# Tuning a minibinder against a PUA domain protein

The target is a PUA domain-containing protein from Nanoarchaeota: MKSLDKKSRKNLIEILKNNYKIECEKLKNENIFLDEENNIYIYNNIPIAFIKDNKIYPTIFLINECETNMNYIKVNIGAKEKILNGADVFRPGIIEFSDFKKDEIILIISEDDKLLAIGRALYDSNDAIKMEKGKIIENIHYYGDKITKYYLNKIKN

The starting design is a 94-residue minibinder: VSYSLDVEIKNPNISVKAVMLDPQGTFIIILEDKARERDRTILLDVKEIKARREAGEAEDGWLDLSIIESESEEDEDGDEEIPVGRYRLKESNL

Co-folded model of the target and the binder:
Amino acid sequence: MKSLDKKSRKNLIEILKNNYKIECEKLKNENIFLDEENNIYIYNNIPIAFIKDNKIYPTIFLINECETNMNYIKVNIGAKEKILNGADVFRPGIIEFSDFKKDEIILIISEDDKLLAIGRALYDSNDAIKMEKGKIIENIHYYGDKITKYYLNKIKN
Amino acid sequence: VSYSLDVEIKNPNISVKAVMLDPQGTFIIILEDKARERDRTILLDVKEIKARREAGEAEDGWLDLSIIESESEEDEDGDEEIPVGRYRLKESNL
């Protein structure tokens, strides 16, 4: 595990702000570590970001701790457990769309306003809303995935 | 007030891997399902647990715990409810 230098920390914070609309004042002057084996960025024992397919993604743990203006979908109760099991989001499960573009990373929120996951939009929201069925969002990171298990191992109780 | 969750497993194929309370009052429960060789995640909101107790669904504070097995990612046809056990909310120093 390797501490980020000041330039790398600023670059990470800039990516989170510019690509995901996440603003976190607490990260500016604090040590951030990169676990190079697992491709996870860590702040205060919390996984805050990860690298997948040469892209940096925020974690749901960071999103819950910081102000964000990310786009979203809201899903019904029937889809909730499937998403927490790693399933992609299909049109019948979506009850609300924000305004987003294809390939944008968006929040997957349950009907009761709980953040479940983040995913990649496979269509513009304007096109997706017209569909009756099919896969709309690719599930990227969700509660209970390997990053969640990584976090739980770090805490140790 | 601090919260913790008692979990009792009554399904021989299921065990508890972890229980975590997030800052927003949601318990995250990770279960190992040995019969299906995968993990399961259940979210239990403290507000929802209290509401179910007030609705009379609890026995001595215990509520039933189950998971859903899905045949299809897209629809709910063929979904099966699998009993796991029970859970109870505990409140410290109240």

The target's site includes helical stretches around Asn64, Gly78 to Asn85, and Thr148 to Leu152, plus loops carrying Phe90, Asp112, Lys114 and Tyr143. The binder meets it mainly with strands and a loop spanning its residues 72 to 76.

Every structure and binding effect here is computed, not measured. Each variant mutates the incumbent, the best binder so far, and is compared with it.

## 1. What do Q24K, I28V, I30N and E76L do together?

Prediction: The variant ranks lower, so the starting design stays.

In that design, loop residues Gln24 and Glu76 touch the target's Asn64 and Gly78, while strand residues Ile28 and Ile30 meet its Tyr143 and Leu152. Trimming both isoleucines may cost hydrophobic contact, but the variant has no reliable pose to confirm this.

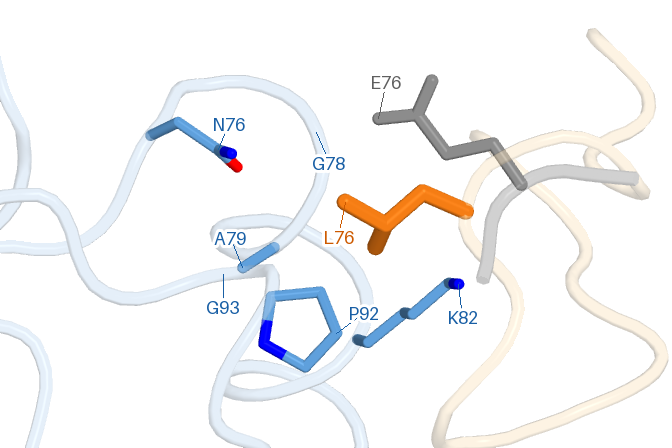
E76L near target Gly78, Lys82 and Pro92, with the old side chain gray, the new one orange and target residues blue. In every panel, a dashed line is a polar contact in that particular model; the text follows the consensus of the predictions, so the two can differ.

## 2. How does the binder respond to M20F, D22T, E76Y and D79E?

Prediction: Predicted affinity increases, and this becomes the incumbent.

Tyr76 lies against the target's Ala79, Lys82, Phe90, Pro92 and Gly93 and hydrogen-bonds to the Phe90 backbone. A ring plausibly suits this largely nonpolar patch better than glutamate. On the second strand, Phe20 keeps methionine's contacts with target Tyr151 and Leu152 and adds Ile155.

Thr22 gives up a salt bridge to target Lys114, though the binder's Asp45 forms one. Glu79 remains peripheral. No single mutation can claim the gain.

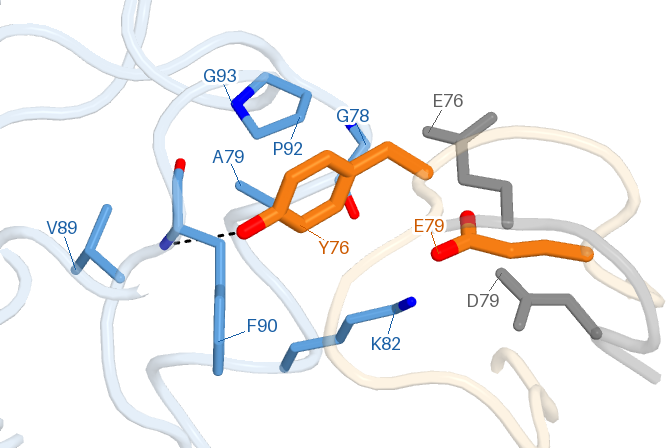
E76Y and D79E with target Lys82, Phe90 and Pro92.

## 3. What happens with E48Q, E74D and Y76L?

Prediction: This combination ranks lower and is dropped.

Of the tyrosine's contacts, Leu76 retains only target Pro92, and the hydrogen bond disappears. The shorter Asp74 merely grazes target Phe90, while Gln48, in the binder's helix, loses a salt bridge to target Lys114. The thinner loop contact is a likely cause.

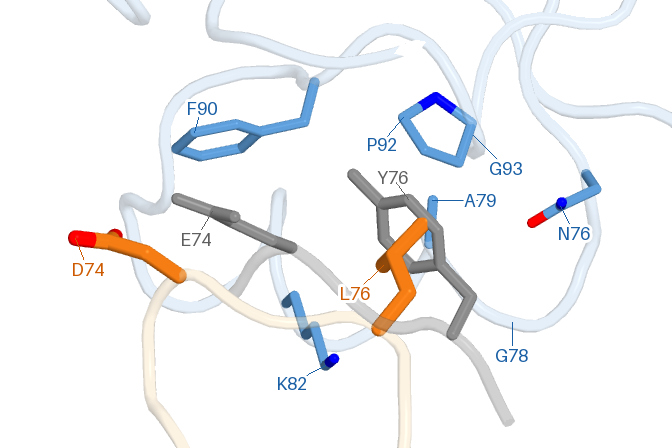
Y76L and E74D near target Lys82, Phe90 and Pro92.

## 4. Does I68L matter on the fifth strand?

Prediction: The ranking is essentially unchanged, and Ile68 stays.

Both isomers rest against the target's Glu81. Leu68 also shows a backbone hydrogen bond to it, with no evident benefit.

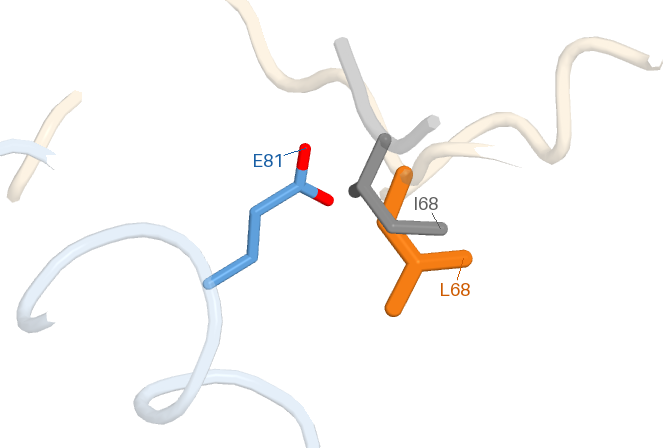
I68L beside target Glu81.

## 5. What does E48Q do alone?

Prediction: Predicted affinity holds about steady, so Glu48 remains.

The glutamate pairs with target Lys114 but sits near the like-charged Asp112. Glutamine swaps both interactions for a hydrogen bond to Asp112, apparently an even trade. That points to the loop mutations as the trouble in variant 3.

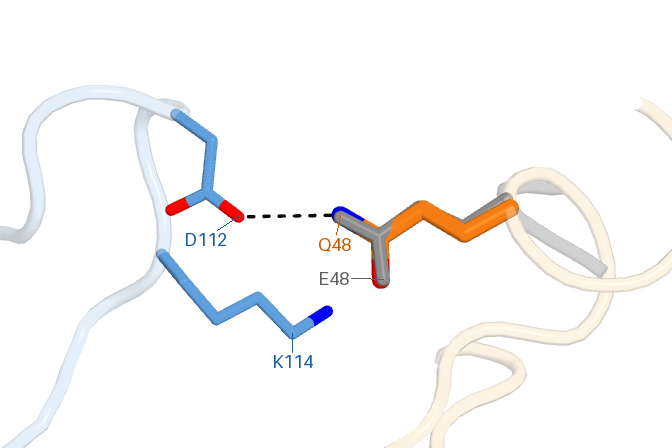
E48Q with target Asp112 and Lys114.

## 6. What about T41L on the fourth strand?

Prediction: Predicted affinity decreases, and the threonine is kept.

Thr41 touches target Gly144. Leucine reaches Tyr143 as well, but the binder's Ile30 loses contact with target Lys149 and its Glu69 comes near the like-charged Glu81. The bulkier side chain may shift how the sheet sits.

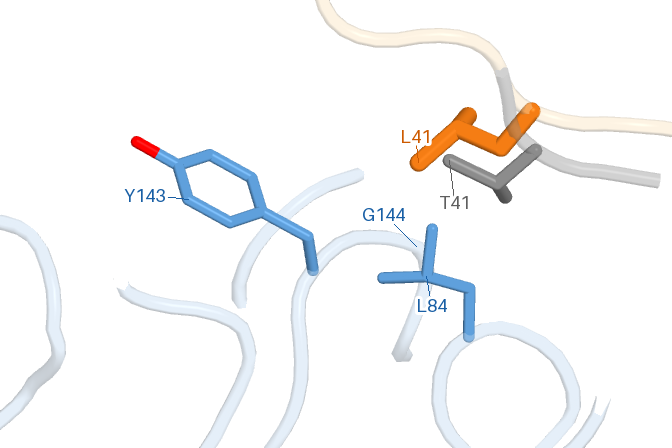
T41L with target Leu84, Tyr143 and Gly144.

## 7. How does Q24K fare by itself?

Prediction: It ranks far higher and takes over as incumbent.

Lysine touches target Asn64, just as glutamine does. Elsewhere, the binder's Ala18, Phe20 and Pro23 gain contacts with target Leu152, Thr148 and Glu65, while some others lapse, including the Asp45 salt bridge.

A positive charge may suit the neighborhood of Glu65, but no salt bridge to it appears, and the contacts do not fully explain so large a gain.

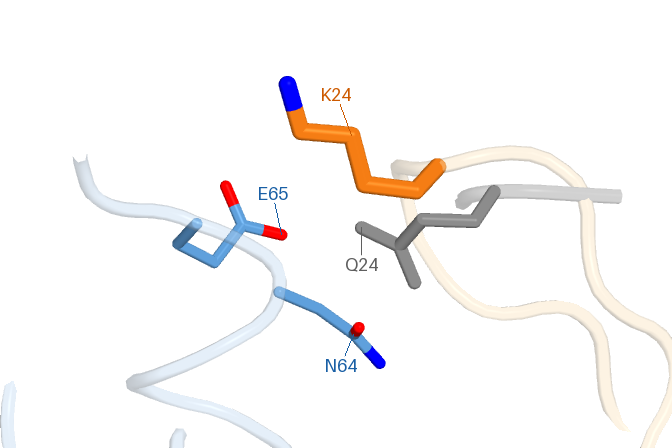
Q24K near target Asn64 and Glu65.

## 8. What follows from P23K, D39Y and Y76E?

Prediction: Predicted affinity decreases sharply, and the incumbent stands.

No dependable pose emerges. The mutations remove Pro23 from beside target Glu65, the fourth-strand Asp39 from its salt bridge with target Lys149, and the Tyr76 ring from the patch around target Phe90. Any of these could contribute.

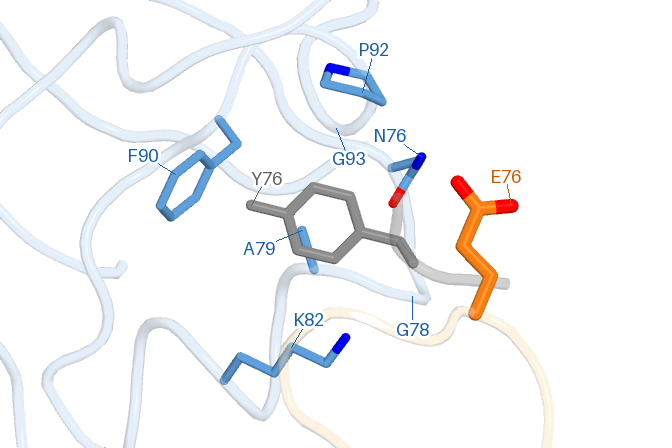
Y76E near target Lys82, Phe90 and Pro92.

## 9. What is the effect of E74L in the loop?

Prediction: The variant ranks far lower and is set aside.

Glu74 leans on target Phe90. Leucine might seem a natural partner for that ring, yet here it makes no lasting target contact. Binder residues 67 to 69 also lose their contacts with target Ile77 and Glu81, suggesting that the neighboring strand shifts.

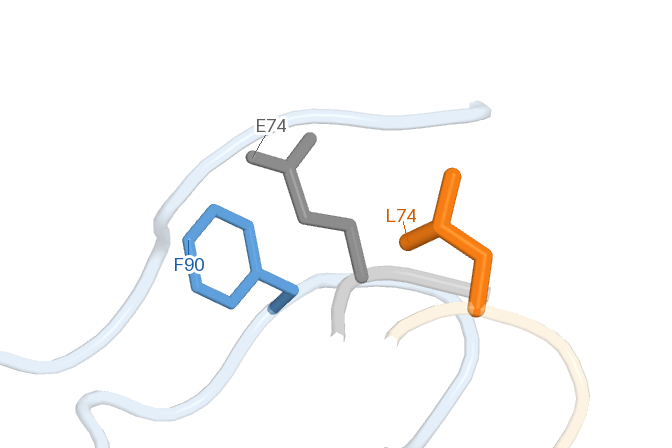
E74L with target Phe90.

## 10. Does side-chain length count in E48D?

Prediction: There is no clear change in rank, so Glu48 stays again.

Aspartate keeps both the salt bridge to target Lys114 and the unfavorable closeness to Asp112. With the charge pattern preserved, length seems to matter little.

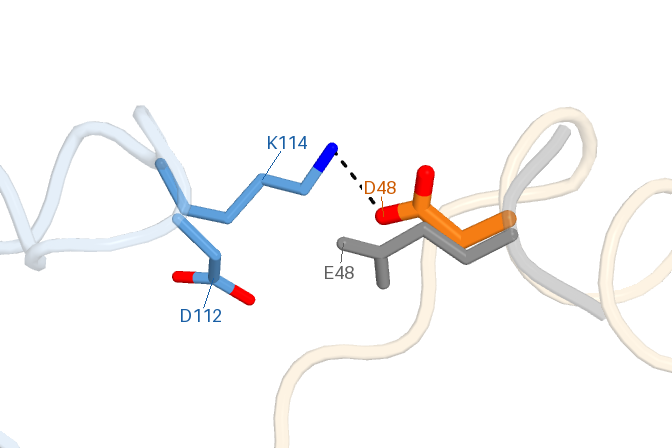
E48D with target Asp112 and Lys114.

## 11. Where do F20M, P23K and E74S lead?

Prediction: They bring a large decrease in predicted affinity and are not kept.

Met20 loses the ring's contact with target Thr148. Lys23 gains a salt bridge to target Glu65, and Ser74 still touches target Phe90. As in variant 9, binder residues 67 to 69 lose their earlier contacts, though Ile68 now meets target Glu81. The new salt bridge does not offset the losses, whose source remains unclear.

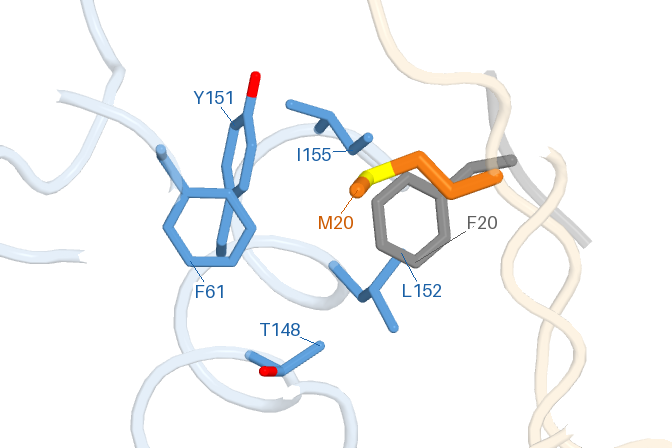
F20M among target Phe61, Thr148, Tyr151, Leu152 and Ile155.

## 12. What does D39Y do on its own?

Prediction: This single mutation ranks far lower, and Asp39 is retained.

Tyrosine cannot reproduce the salt bridge to target Lys149, and the model finds no convincing pose. Lost charge, added bulk or both may be responsible. This mutation could be enough to account for variant 8.

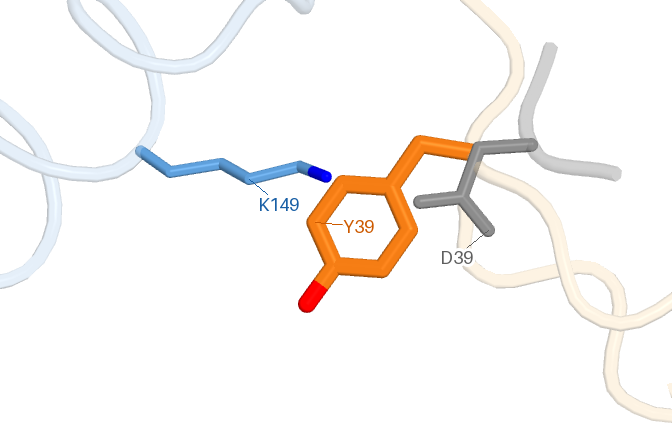
D39Y beside target Lys149.

## 13. How do A18V, E48Y, E74W and Y76V combine?

Prediction: Predicted affinity decreases steeply, leaving the incumbent in place.

Larger side chains replace Ala18 by target Leu152, Glu48 by target Lys114 and Glu74 by target Phe90. Valine, meanwhile, lacks the reach and hydroxyl of Tyr76. Without a trustworthy pose, crowding cannot be told apart from lost contact.

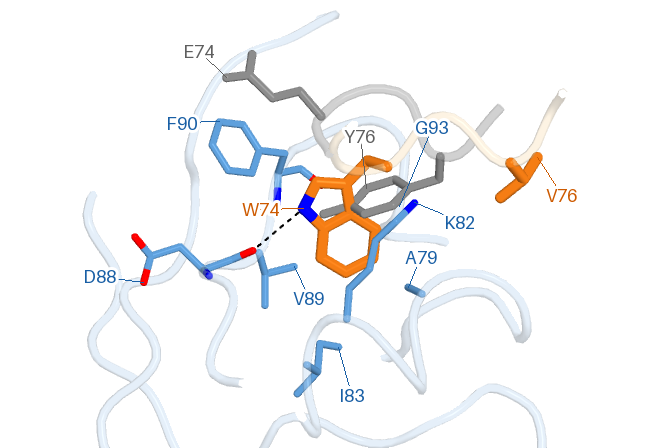
Y76V and E74W near target Lys82, Val89 and Phe90.

## 14. What comes of I28V, E32S and E74L?

Prediction: The trio ranks higher and becomes the incumbent.

On the third strand, Val28 keeps the contact with target Tyr143, while Ser32, like the glutamate before it, makes no persistent contact. Leu74 now does rest on target Phe90. Phe20 trades target Ile155 for the aromatic Phe61 and Tyr143.

Since E74L alone ranks far lower, its effect appears to depend on its companions. The smaller Val28 may let the sheet settle differently, though no variant isolates it.

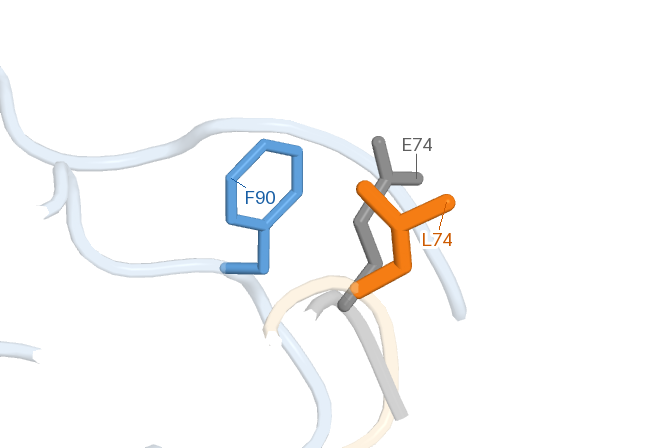
E74L with target Phe90.

## 15. What do T22E, D39S, E48A and E73D change?

Prediction: The design ranks much lower and is discarded.

Ser39 and Ala48 lack the charges that pair with target Lys149 and Lys114. Asp73 shortens a loop residue touching target Lys82, and Glu22 adds charge where threonine only brushes target Asn64 and Tyr143. The pose is too uncertain to interpret, but variants 5 and 12 make position 39 a stronger suspect than 48.

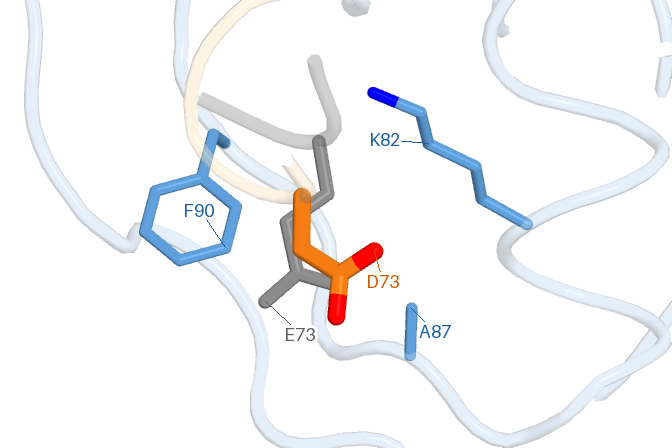
E73D near target Lys82, Ala87 and Phe90.

## 16. How does the binder take K24T, D39W and I67Y?

Prediction: Predicted affinity decreases by a wide margin, so the incumbent holds.

Thr24 still touches target Asn64, and Tyr67, on the fifth strand, still meets target Glu81. Trp39 lies against target Lys149 without a salt bridge, and the binder's Arg38 loses its hydrogen bond to target Asn85. Removing the charges at 24 and 39 plausibly matters, though their effects cannot be separated.

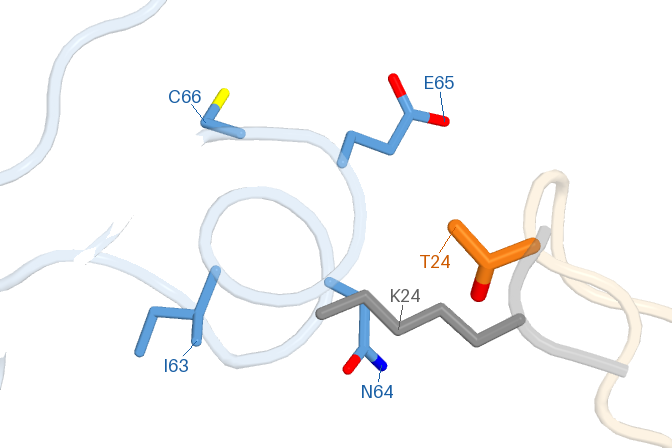
K24T near target Ile63, Asn64 and Glu65.

## The final design

Variant 14 is the overall best. It carries M20F, D22T, Q24K, I28V, E32S, E74L, E76Y and D79E, ranks far higher than the start, and has a confidently predicted interface.

Its sequence is: VSYSLDVEIKNPNISVKAVFLTPKGTFVIILSDKARERDRTILLDVKEIKARREAGEAEDGWLDLSIIESESELDYDGEEEIPVGRYRLKESNL

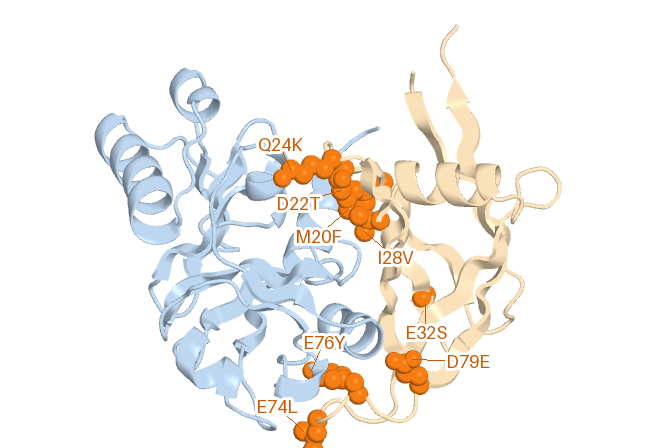
The final complex, with the target pale blue, the binder pale orange and side chains that differ from the start as orange spheres.

## What this target wants

The predictions favor aromatic side chains at two binder positions: Phe20 among the target's Phe61, Tyr143, Tyr151 and Leu152, and Tyr76 against its Phe90 and Pro92, with a backbone hydrogen bond. Every variant replacing either ranks lower, although always alongside other mutations.

Single mutations give the clearest evidence. They favor lysine over glutamine at binder position 24, near target Asn64 and Glu65, and aspartate over tyrosine at 39, opposite target Lys149. They also favor threonine over the bulkier leucine at 41, by target Tyr143 and Gly144.

Binder position 48 accepts glutamate, aspartate or glutamine, and 68 takes isoleucine or leucine. Leu74 is favored only in company with Val28 and Ser32.

The changes to avoid, by these predictions, are removing the charge at 39, giving up either aromatic ring, and adding hydrophobic bulk merely because a nonpolar target residue lies nearby.